Side-chain swaps in an antibody against a Streptomyces TusA family protein

The target is a TusA family sulfurtransferase from Streptomyces. Its site is a face of beta strands and adjoining loops, mixing acidic side chains with small nonpolar ones.

Target sequence: MCAASPAASSDATAPDDSVRAVVDAGGEPWSRILVLLERRRCELPLGSVLELHSANPQVRSSVREWCRLTGSTLLAEEETGDVSAYRIKLPPPPVHGTPTPFPVPKPESP

Starting antibody Fv: VH: EVQLVESGGGLVQPGGSLRLSCAASGFTLSLYIMVWVRQAPGKGLEWVAFITPSGSRKYYADTMKGRFTISRDNSKNTLYLQMNSLRAEDTAVYYCTRYEVFGQYLDVWGQGTLVTVSS VL: DIQMTQSPSSLSASVGDRVTITCSASSSVKDVYWYQQKPGKSPKPWIYRTSNLLSGVPSRFSGSGSGTDFTLTISSLQPEDFATYYCQHQEGNVFTFGQGTKVEIK

Modelled complex:
Amino acid sequence: MCAASPAASSDATAPDDSVRAVVDAGGEPWSRILVLLERRRCELPLGSVLELHSANPQVRSSVREWCRLTGSTLLAEEETGDVSAYRIKLPPPPVHGTPTPFPVPKPESP
Amino acid sequence: EVQLVESGGGLVQPGGSLRLSCAASGFTLSLYIMVWVRQAPGKGLEWVAFITPSGSRKYYADTMKGRFTISRDNSKNTLYLQMNSLRAEDTAVYYCTRYEVFGQYLDVWGQGTLVTVSS
Amino acid sequence: DIQMTQSPSSLSASVGDRVTITCSASSSVKDVYWYQQKPGKSPKPWIYRTSNLLSGVPSRFSGSGSGTDFTLTISSLQPEDFATYYCQHQEGNVFTFGQGTKVEIK
């Protein structure tokens, strides 16, 4: 999804580990949350830290799977009231001469 | 430097309305859950309201039900508390606070703004 | 809703004394949080998750407890510890504070 964007900053790296974005999804289902997370992943420098805040307790396993599939690290998980917060570090930039550390969905060209 | 500065307090008659503002500096408001806490003169701390980073969810203490509205304008880095149908027992210093979600505590407090509700 | 009751409401003690403040919850809670407030100032976070001191909190402070009963202890009271201490718990989206314990130095 973000591999084909010429304006995407997918090659840029984060200057530090401060939280760069919060996706405050309310009670949205995973299908909507996934769209929001992928947009942020495409917009943020590699290695950035973002947070997902969700009031939908059913998405926890989906968050973990998304982290696994994208090569992201779940740094922390907390629940405050009905809101669950997930602190997620996007993968570091690839080492010179190696493939990207996480799959980037191919755009549907034809 | 991280700071929160409340404003908009003052003297108001019972049944009146007042809007408090809280200007954030030194950090990006949209990254944080924000909380209002109040303290009546000579009394303890009382939670008022809680708002998620985008404003997607808002929660209120039962005693403020239907009278107070928490809101935020993230483009202005500002938190608000609209207080309607004010009563004498709403007299307090109102604090704007920042919530640290992973430590689950209120890590940054403003200096407070005094609201006095009297005839 | 859970109520938080602090004891004592106030105390007066000498420099060097061991001071203990208690916080009792009306039903079992996972953790409590402590705030220090000096006169004329805003509260400061002091102890989080029952026993973890925040940065800059002197090591003479400690927190402990579980279930319904929690304590904040000052092992050797200093003049700068004059303040009111509040315990707090969050249940769901509801924040509940104890009524506070005022510590005065003799």

All structures and binding outcomes here are computed predictions, and none comes from an experiment. Antibody residues are marked HC (heavy chain) or LC (light chain) and numbered sequentially along each chain; unmarked residues are the target's. Each step alters the parent, the best design so far.

Q: Consider HC L31->N and HC Q104->L. The leucine rests against A21 and V22, and the glutamine hydrogen-bonds to the E79 backbone. Does this step raise, lower or preserve predicted binding?

A: It raises it, and both swaps are kept. HC N31 hydrogen-bonds to the V22 backbone, while HC L104 lies against E78. Either new contact could explain the gain.

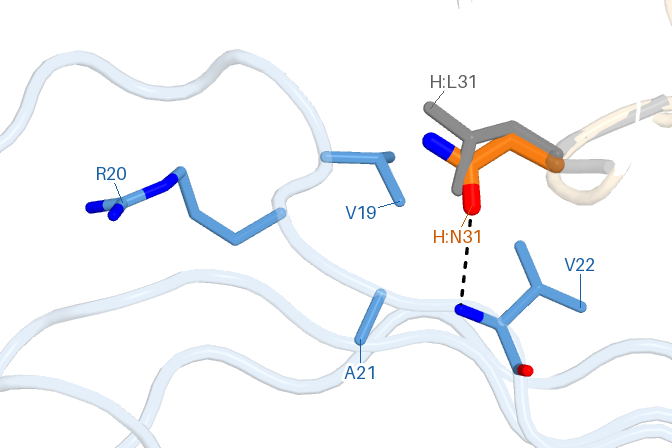
HC L31->N beside V19, R20, A21 and V22, with the old side chain gray, the new orange and target residues blue. Here and below, any dashes link polar atoms that lie close in one sampled model; a bond that most other predictions lack is treated as absent in the text.

Q: HC F50 only grazes T80. Will the target be bound less tightly in the model after HC F50->W?

A: No, more tightly, by prediction, and this becomes the parent. HC W50 reaches V83, HC Y59 settles against D82, and LC N93 hydrogen-bonds to the D82 backbone. The larger ring probably fills spare space.

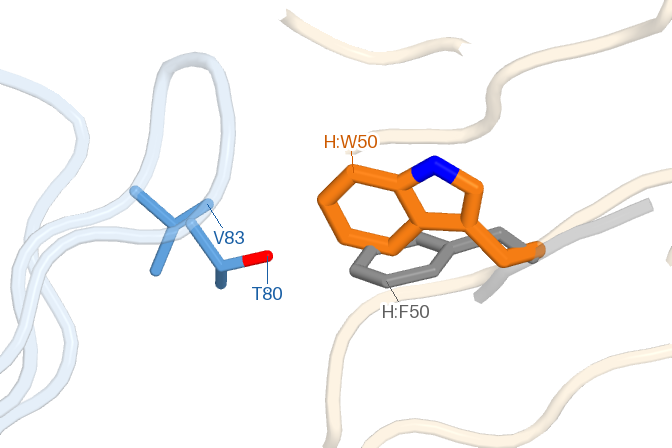
HC F50->W beside T80 and V83.

Q: HC S56 hydrogen-bonds to D24, and LC Q90 to T80. How would you characterise the computed outcome of HC S56->T with LC Q90->F?

A: Predicted binding is greatly impaired, so the parent stays. Both bonds vanish, as does the backbone bond from LC G92 to G81. LC F90 meets T80, but nonpolar contact seems a poor substitute for this polar network.

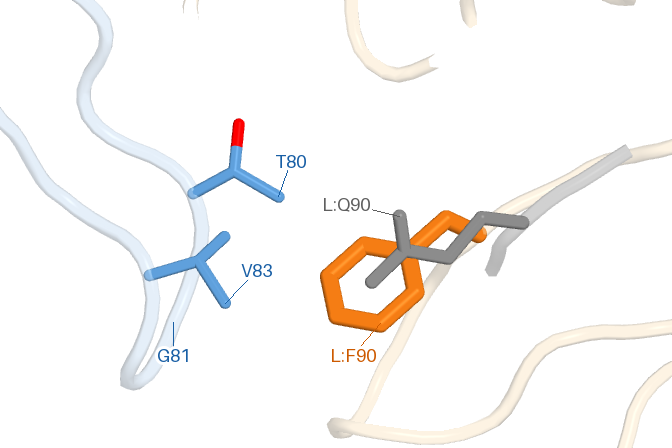
LC Q90->F beside T80, G81 and V83.

Q: HC P53 sits against V22, D24 and H53, while HC F102 spans E51, A76 to E78 and A85 to R87. Would ordering HC P53->Q with HC F102->G give me a better predicted binder?

A: No, a far worse one is expected, and the complex cannot be modelled reliably. Losing the broad aromatic contact, the proline's rigidity or both may be responsible.

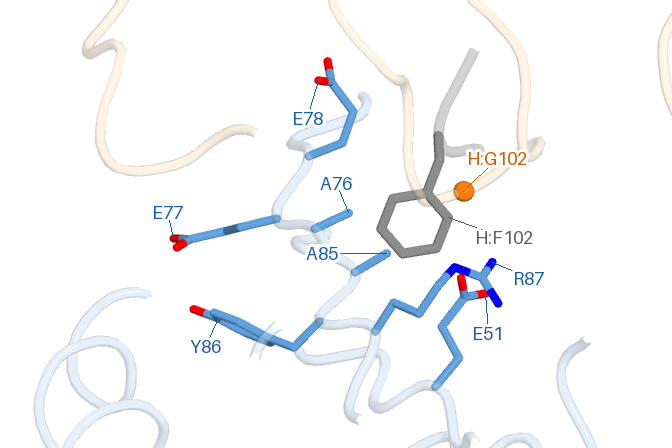
HC F102->G beside E51, E78, Y86 and R87.

Q: Consider HC S54->R with HC F102->A. The serine holds D24 through backbone and side-chain hydrogen bonds, and the phenylalanine covers the strands around A85. Does predicted binding rise, fall or hold?

A: It falls steeply, leaving no trustworthy placement. Arginine could pair with aspartate but may be too long here, and alanine probably cannot replace a ring.

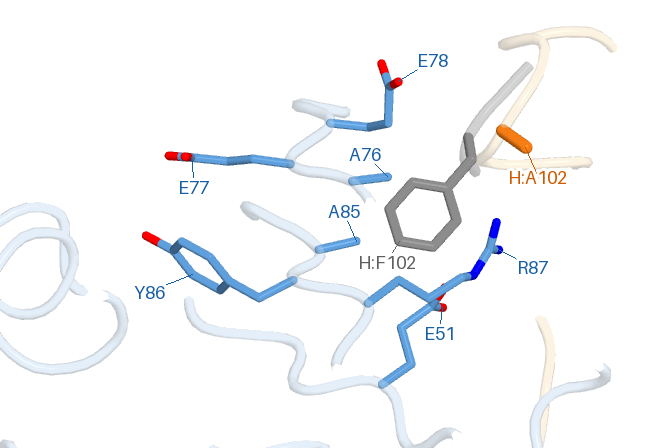
HC F102->A beside E51, A76, A85 and R87.

Q: HC Y32 has no lasting target contact, and HC R57 leans on A55. Is a looser hold predicted after HC Y32->Q with HC R57->L?

A: Yes, a looser one is predicted. HC Q32 stays out of contact, and HC L57 merely skims G26, A55 and V83. T80 gains packing from LC Q90 but loses it from HC V101. Leucine may lack arginine's reach and charge, or the tyrosine may have supported its loop.

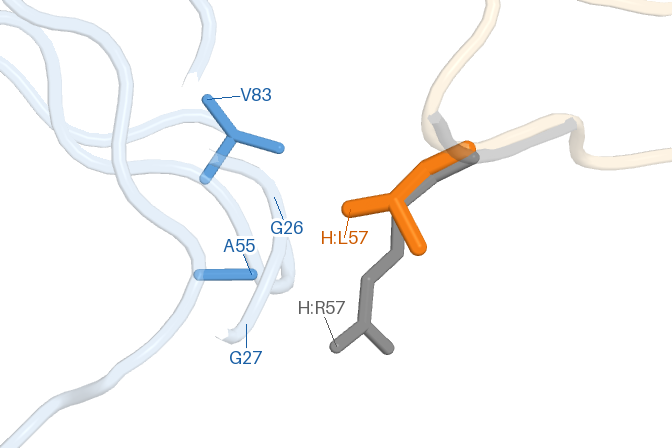
HC R57->L beside G26, G27, A55 and V83.

Q: HC N31 touches V22 and bonds to its backbone, while HC D107 makes no regular target contact. What binding outcome is computed for HC N31->Y with HC D107->A?

A: Predicted binding improves, and both swaps enter the parent. HC Y31 covers A21 and V22 and hydrogen-bonds to the R20 backbone, apparently combining leucine's packing with asparagine's polar anchoring. HC A107 remains out of contact, though it might help indirectly.

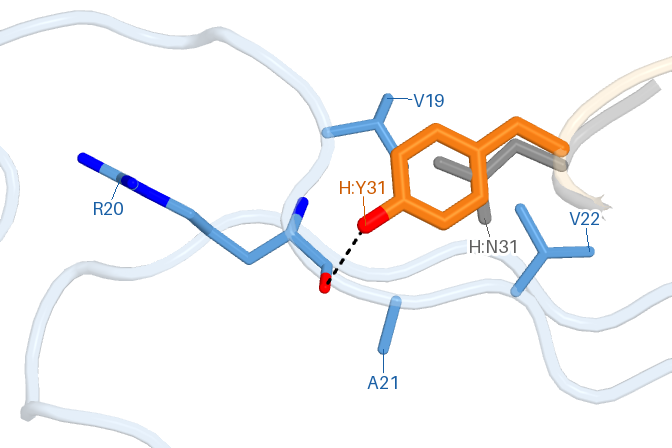
HC N31->Y beside R20, A21 and V22.

Q: HC G55 brushes D24, and HC R57 rests on A55. Should I expect a better binder from ordering HC G55->N with HC R57->W?

A: No, expect a far worse one. HC N55 still brushes D24, and HC W57 lies against G26 and A55, so the contacts do not explain the drop. The loop may need glycine's flexibility, or the acidic site may favor arginine's charge.

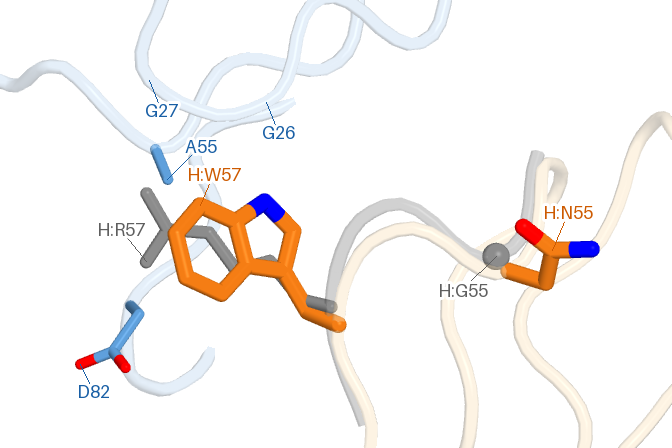
HC R57->W and HC G55->N beside G26, G27, A55 and D82.

Q: Consider HC T52->N with HC P53->K. The threonine hydrogen-bonds to D24, and the proline nestles among V22, D24 and H53. Is modelled binding raised, lowered or preserved?

A: It is lowered sharply, with no dependable bound arrangement. The swaps plausibly distort the loop that presents hydroxyls to D24, though their effects cannot be separated.

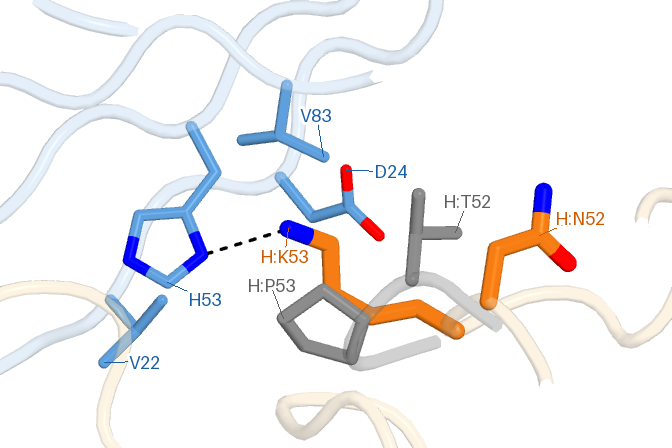
HC P53->K and HC T52->N beside V22, D24, H53 and V83.

Q: HC Y99 presses against T80 and hydrogen-bonds to it. Will the modelled hold be weaker after HC Y99->N?

A: Yes, it is predicted to be much weaker. HC N99 scarcely reaches T80, which also loses HC V101's packing and LC Q90's hydrogen bond. The tyrosine seems to organise this cluster.

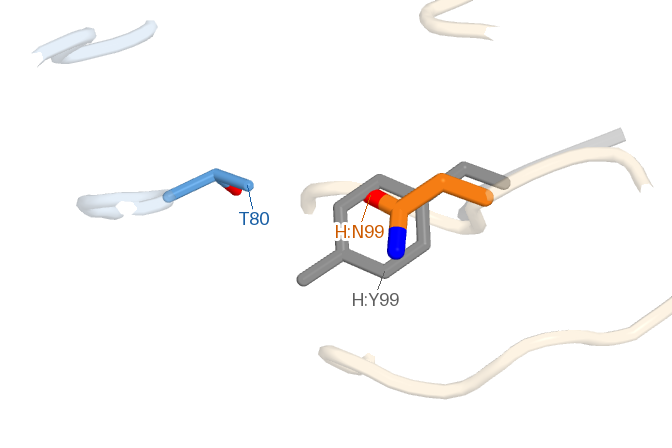
HC Y99->N beside T80.

Q: HC F102 lies across the patch from E51 to the A76 and A85 strands, and LC G92 bonds backbone to backbone with G81. How would you characterise HC F102->Y with LC G92->D?

A: Computed binding is severely impaired. HC Y102 adds hydrogen bonds to E51 and the R87 backbone but leaves E77 and Y86. LC D92 disengages, HC Y59 loses D82 and HC V101 loses T80, although HC W50 and LC N93 gain packing. Aspartate near D82 may be repelled, but the tyrosine could share the blame.

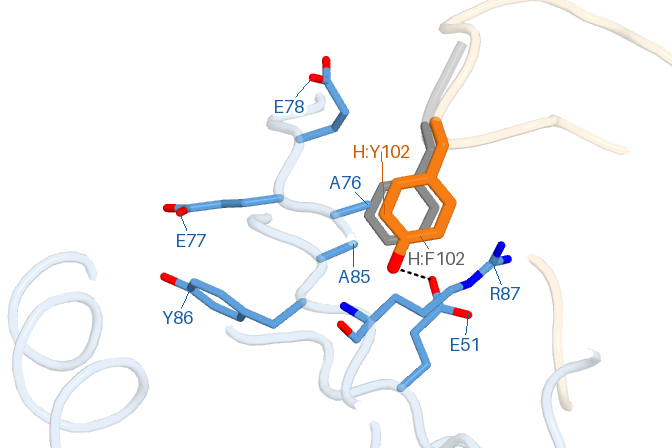
HC F102->Y beside E51, E77, Y86 and R87.

Q: HC I33 sits against the target's H53. Would ordering HC I33->S give me a better predicted binder?

A: No, a worse one is predicted. Serine hardly meets H53, and both HC Y99 and LC Q90 lose their hydrogen bonds to T80. Isoleucine's bulk likely braces these neighbours.

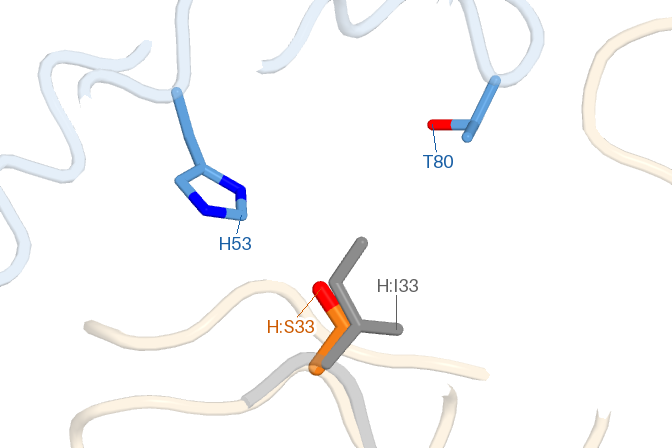
HC I33->S beside H53 and T80.

Q: Consider LC N93->M, where the asparagine hydrogen-bonds to the side chain and backbone of D82. Does it raise, lower or preserve computed binding?

A: It lowers it. Methionine lies along G81 and D82, but its side chain cannot donate hydrogen bonds, which probably accounts for the loss.

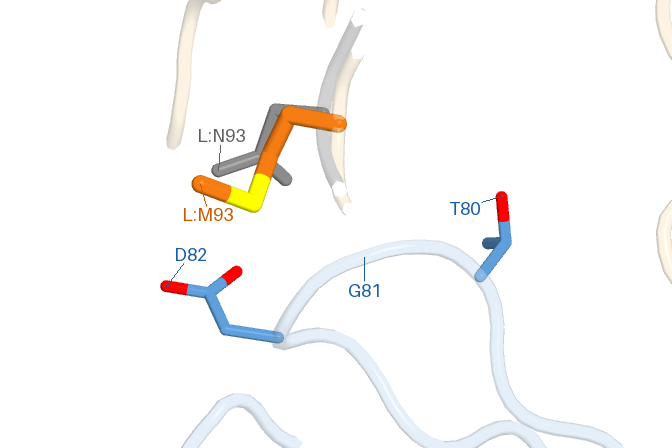
LC N93->M beside T80, G81 and D82.

Q: HC W50 contacts V83, and HC L104 contacts E78. Is the target expected to be bound less tightly after HC W50->F with HC L104->Q?

A: Yes, far less tightly in the model. HC F50 meets T80 instead, and HC Q104 hydrogen-bonds to E78 and the E79 backbone. Meanwhile T80 loses HC V101's packing and LC Q90's bond, and LC N93 releases the D82 backbone. Tryptophan helped on its own earlier, so its removal likely contributes.

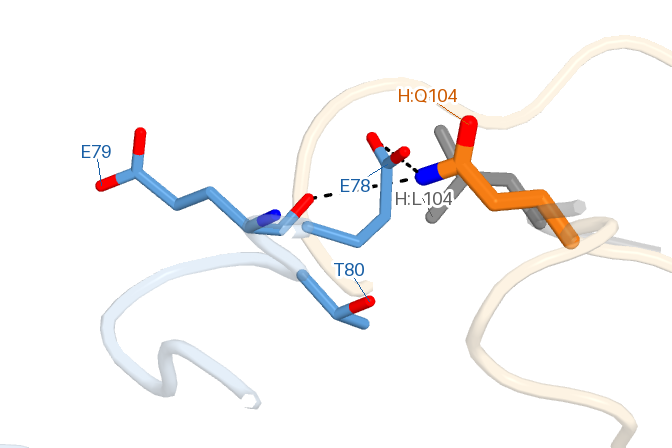
HC L104->Q beside E78, E79 and T80.

Q: HC F102 covers the strands around A85, and LC N93 bonds to D82. What is the predicted outcome of HC F102->T with LC N93->M?

A: Modelled binding is heavily impaired, and the antibody's placement is uncertain. The methionine alone cost less, which suggests that losing the ring adds substantial harm.

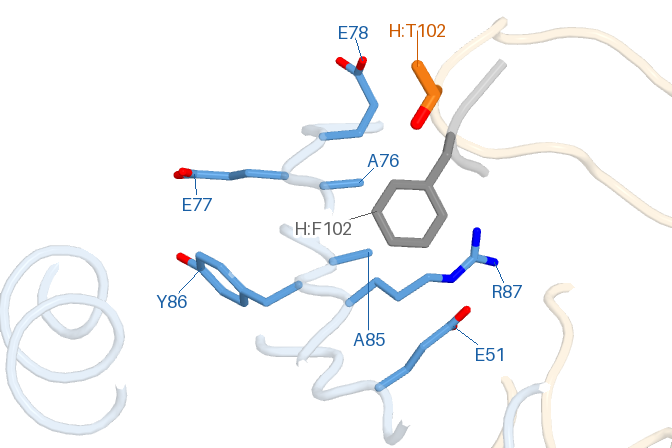
HC F102->T, laid onto the parent's pose, beside E51, E78, A85 and R87.

Q: HC I33 rests on H53, and HC E100 just reaches R87. Would ordering HC I33->F with HC E100->T be expected to improve my binder?

A: No, a far worse binder is predicted. HC F33 touches H53, T80 and V83, but HC W50 loses V83, HC Y59 stops packing against D82, and HC T100 is out of contact. The ring may crowd its neighbours, though losing the glutamate could also matter.

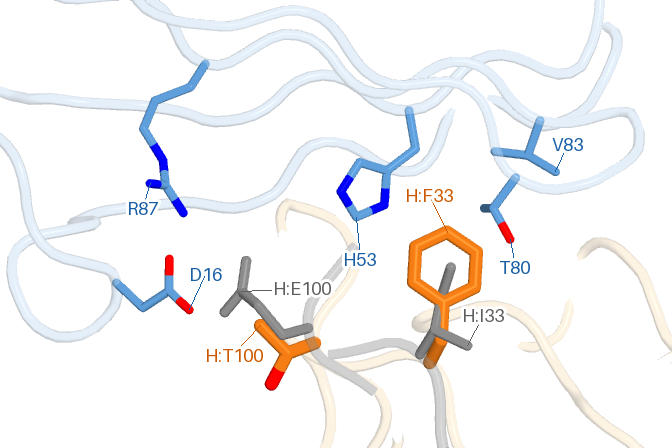
HC I33->F and HC E100->T beside H53, T80, V83 and R87.

The best design comes from the seventh step and is predicted to bind far better than the start. Its net swaps are HC L31->Y, HC F50->W, HC Q104->L and HC D107->A.

Final sequence: VH: EVQLVESGGGLVQPGGSLRLSCAASGFTLSYYIMVWVRQAPGKGLEWVAWITPSGSRKYYADTMKGRFTISRDNSKNTLYLQMNSLRAEDTAVYYCTRYEVFGLYLAVWGQGTLVTVSS VL: DIQMTQSPSSLSASVGDRVTITCSASSSVKDVYWYQQKPGKSPKPWIYRTSNLLSGVPSRFSGSGSGTDFTLTISSLQPEDFATYYCQHQEGNVFTFGQGTKVEIK

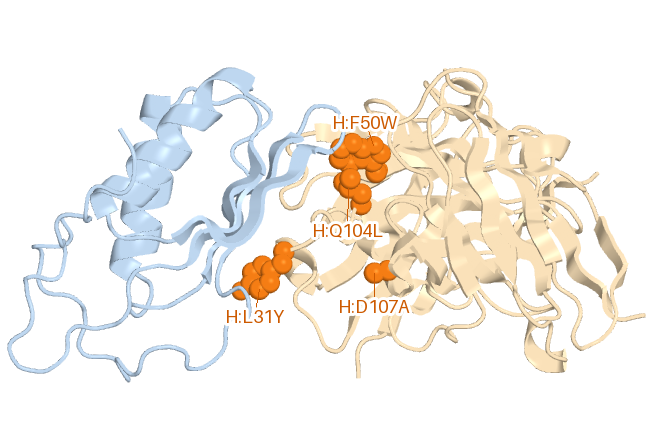
The whole final complex, with the target pale blue, the binder pale orange and side chains that differ from the start as orange spheres.

The predictions favor aromatic rings across this site: HC Y31 over A21 and V22, HC W50 on V83, HC Y99 on T80 and HC F102 on the strands around A85. Between them, medium-sized nonpolar HC I33 suits H53. HC L104 on E78 is compatible, though never tested alone.

They also favor compact hydrogen-bonding groups: HC T52, HC S54 and HC S56 around D24, LC Q90 at T80, the LC G92 backbone at G81 and LC N93 at D82. Single swaps support HC I33, HC W50, HC Y99 and LC N93, while the other preferences rest on paired swaps.

The models argue against shrinking HC F102 or HC Y99, markedly resizing HC I33, trading the bonds to T80 and D82 for nonpolar contact, or disturbing the loop that carries HC P53, HC G55 and HC R57. An added contact appears to be worth little when neighbouring residues lose theirs.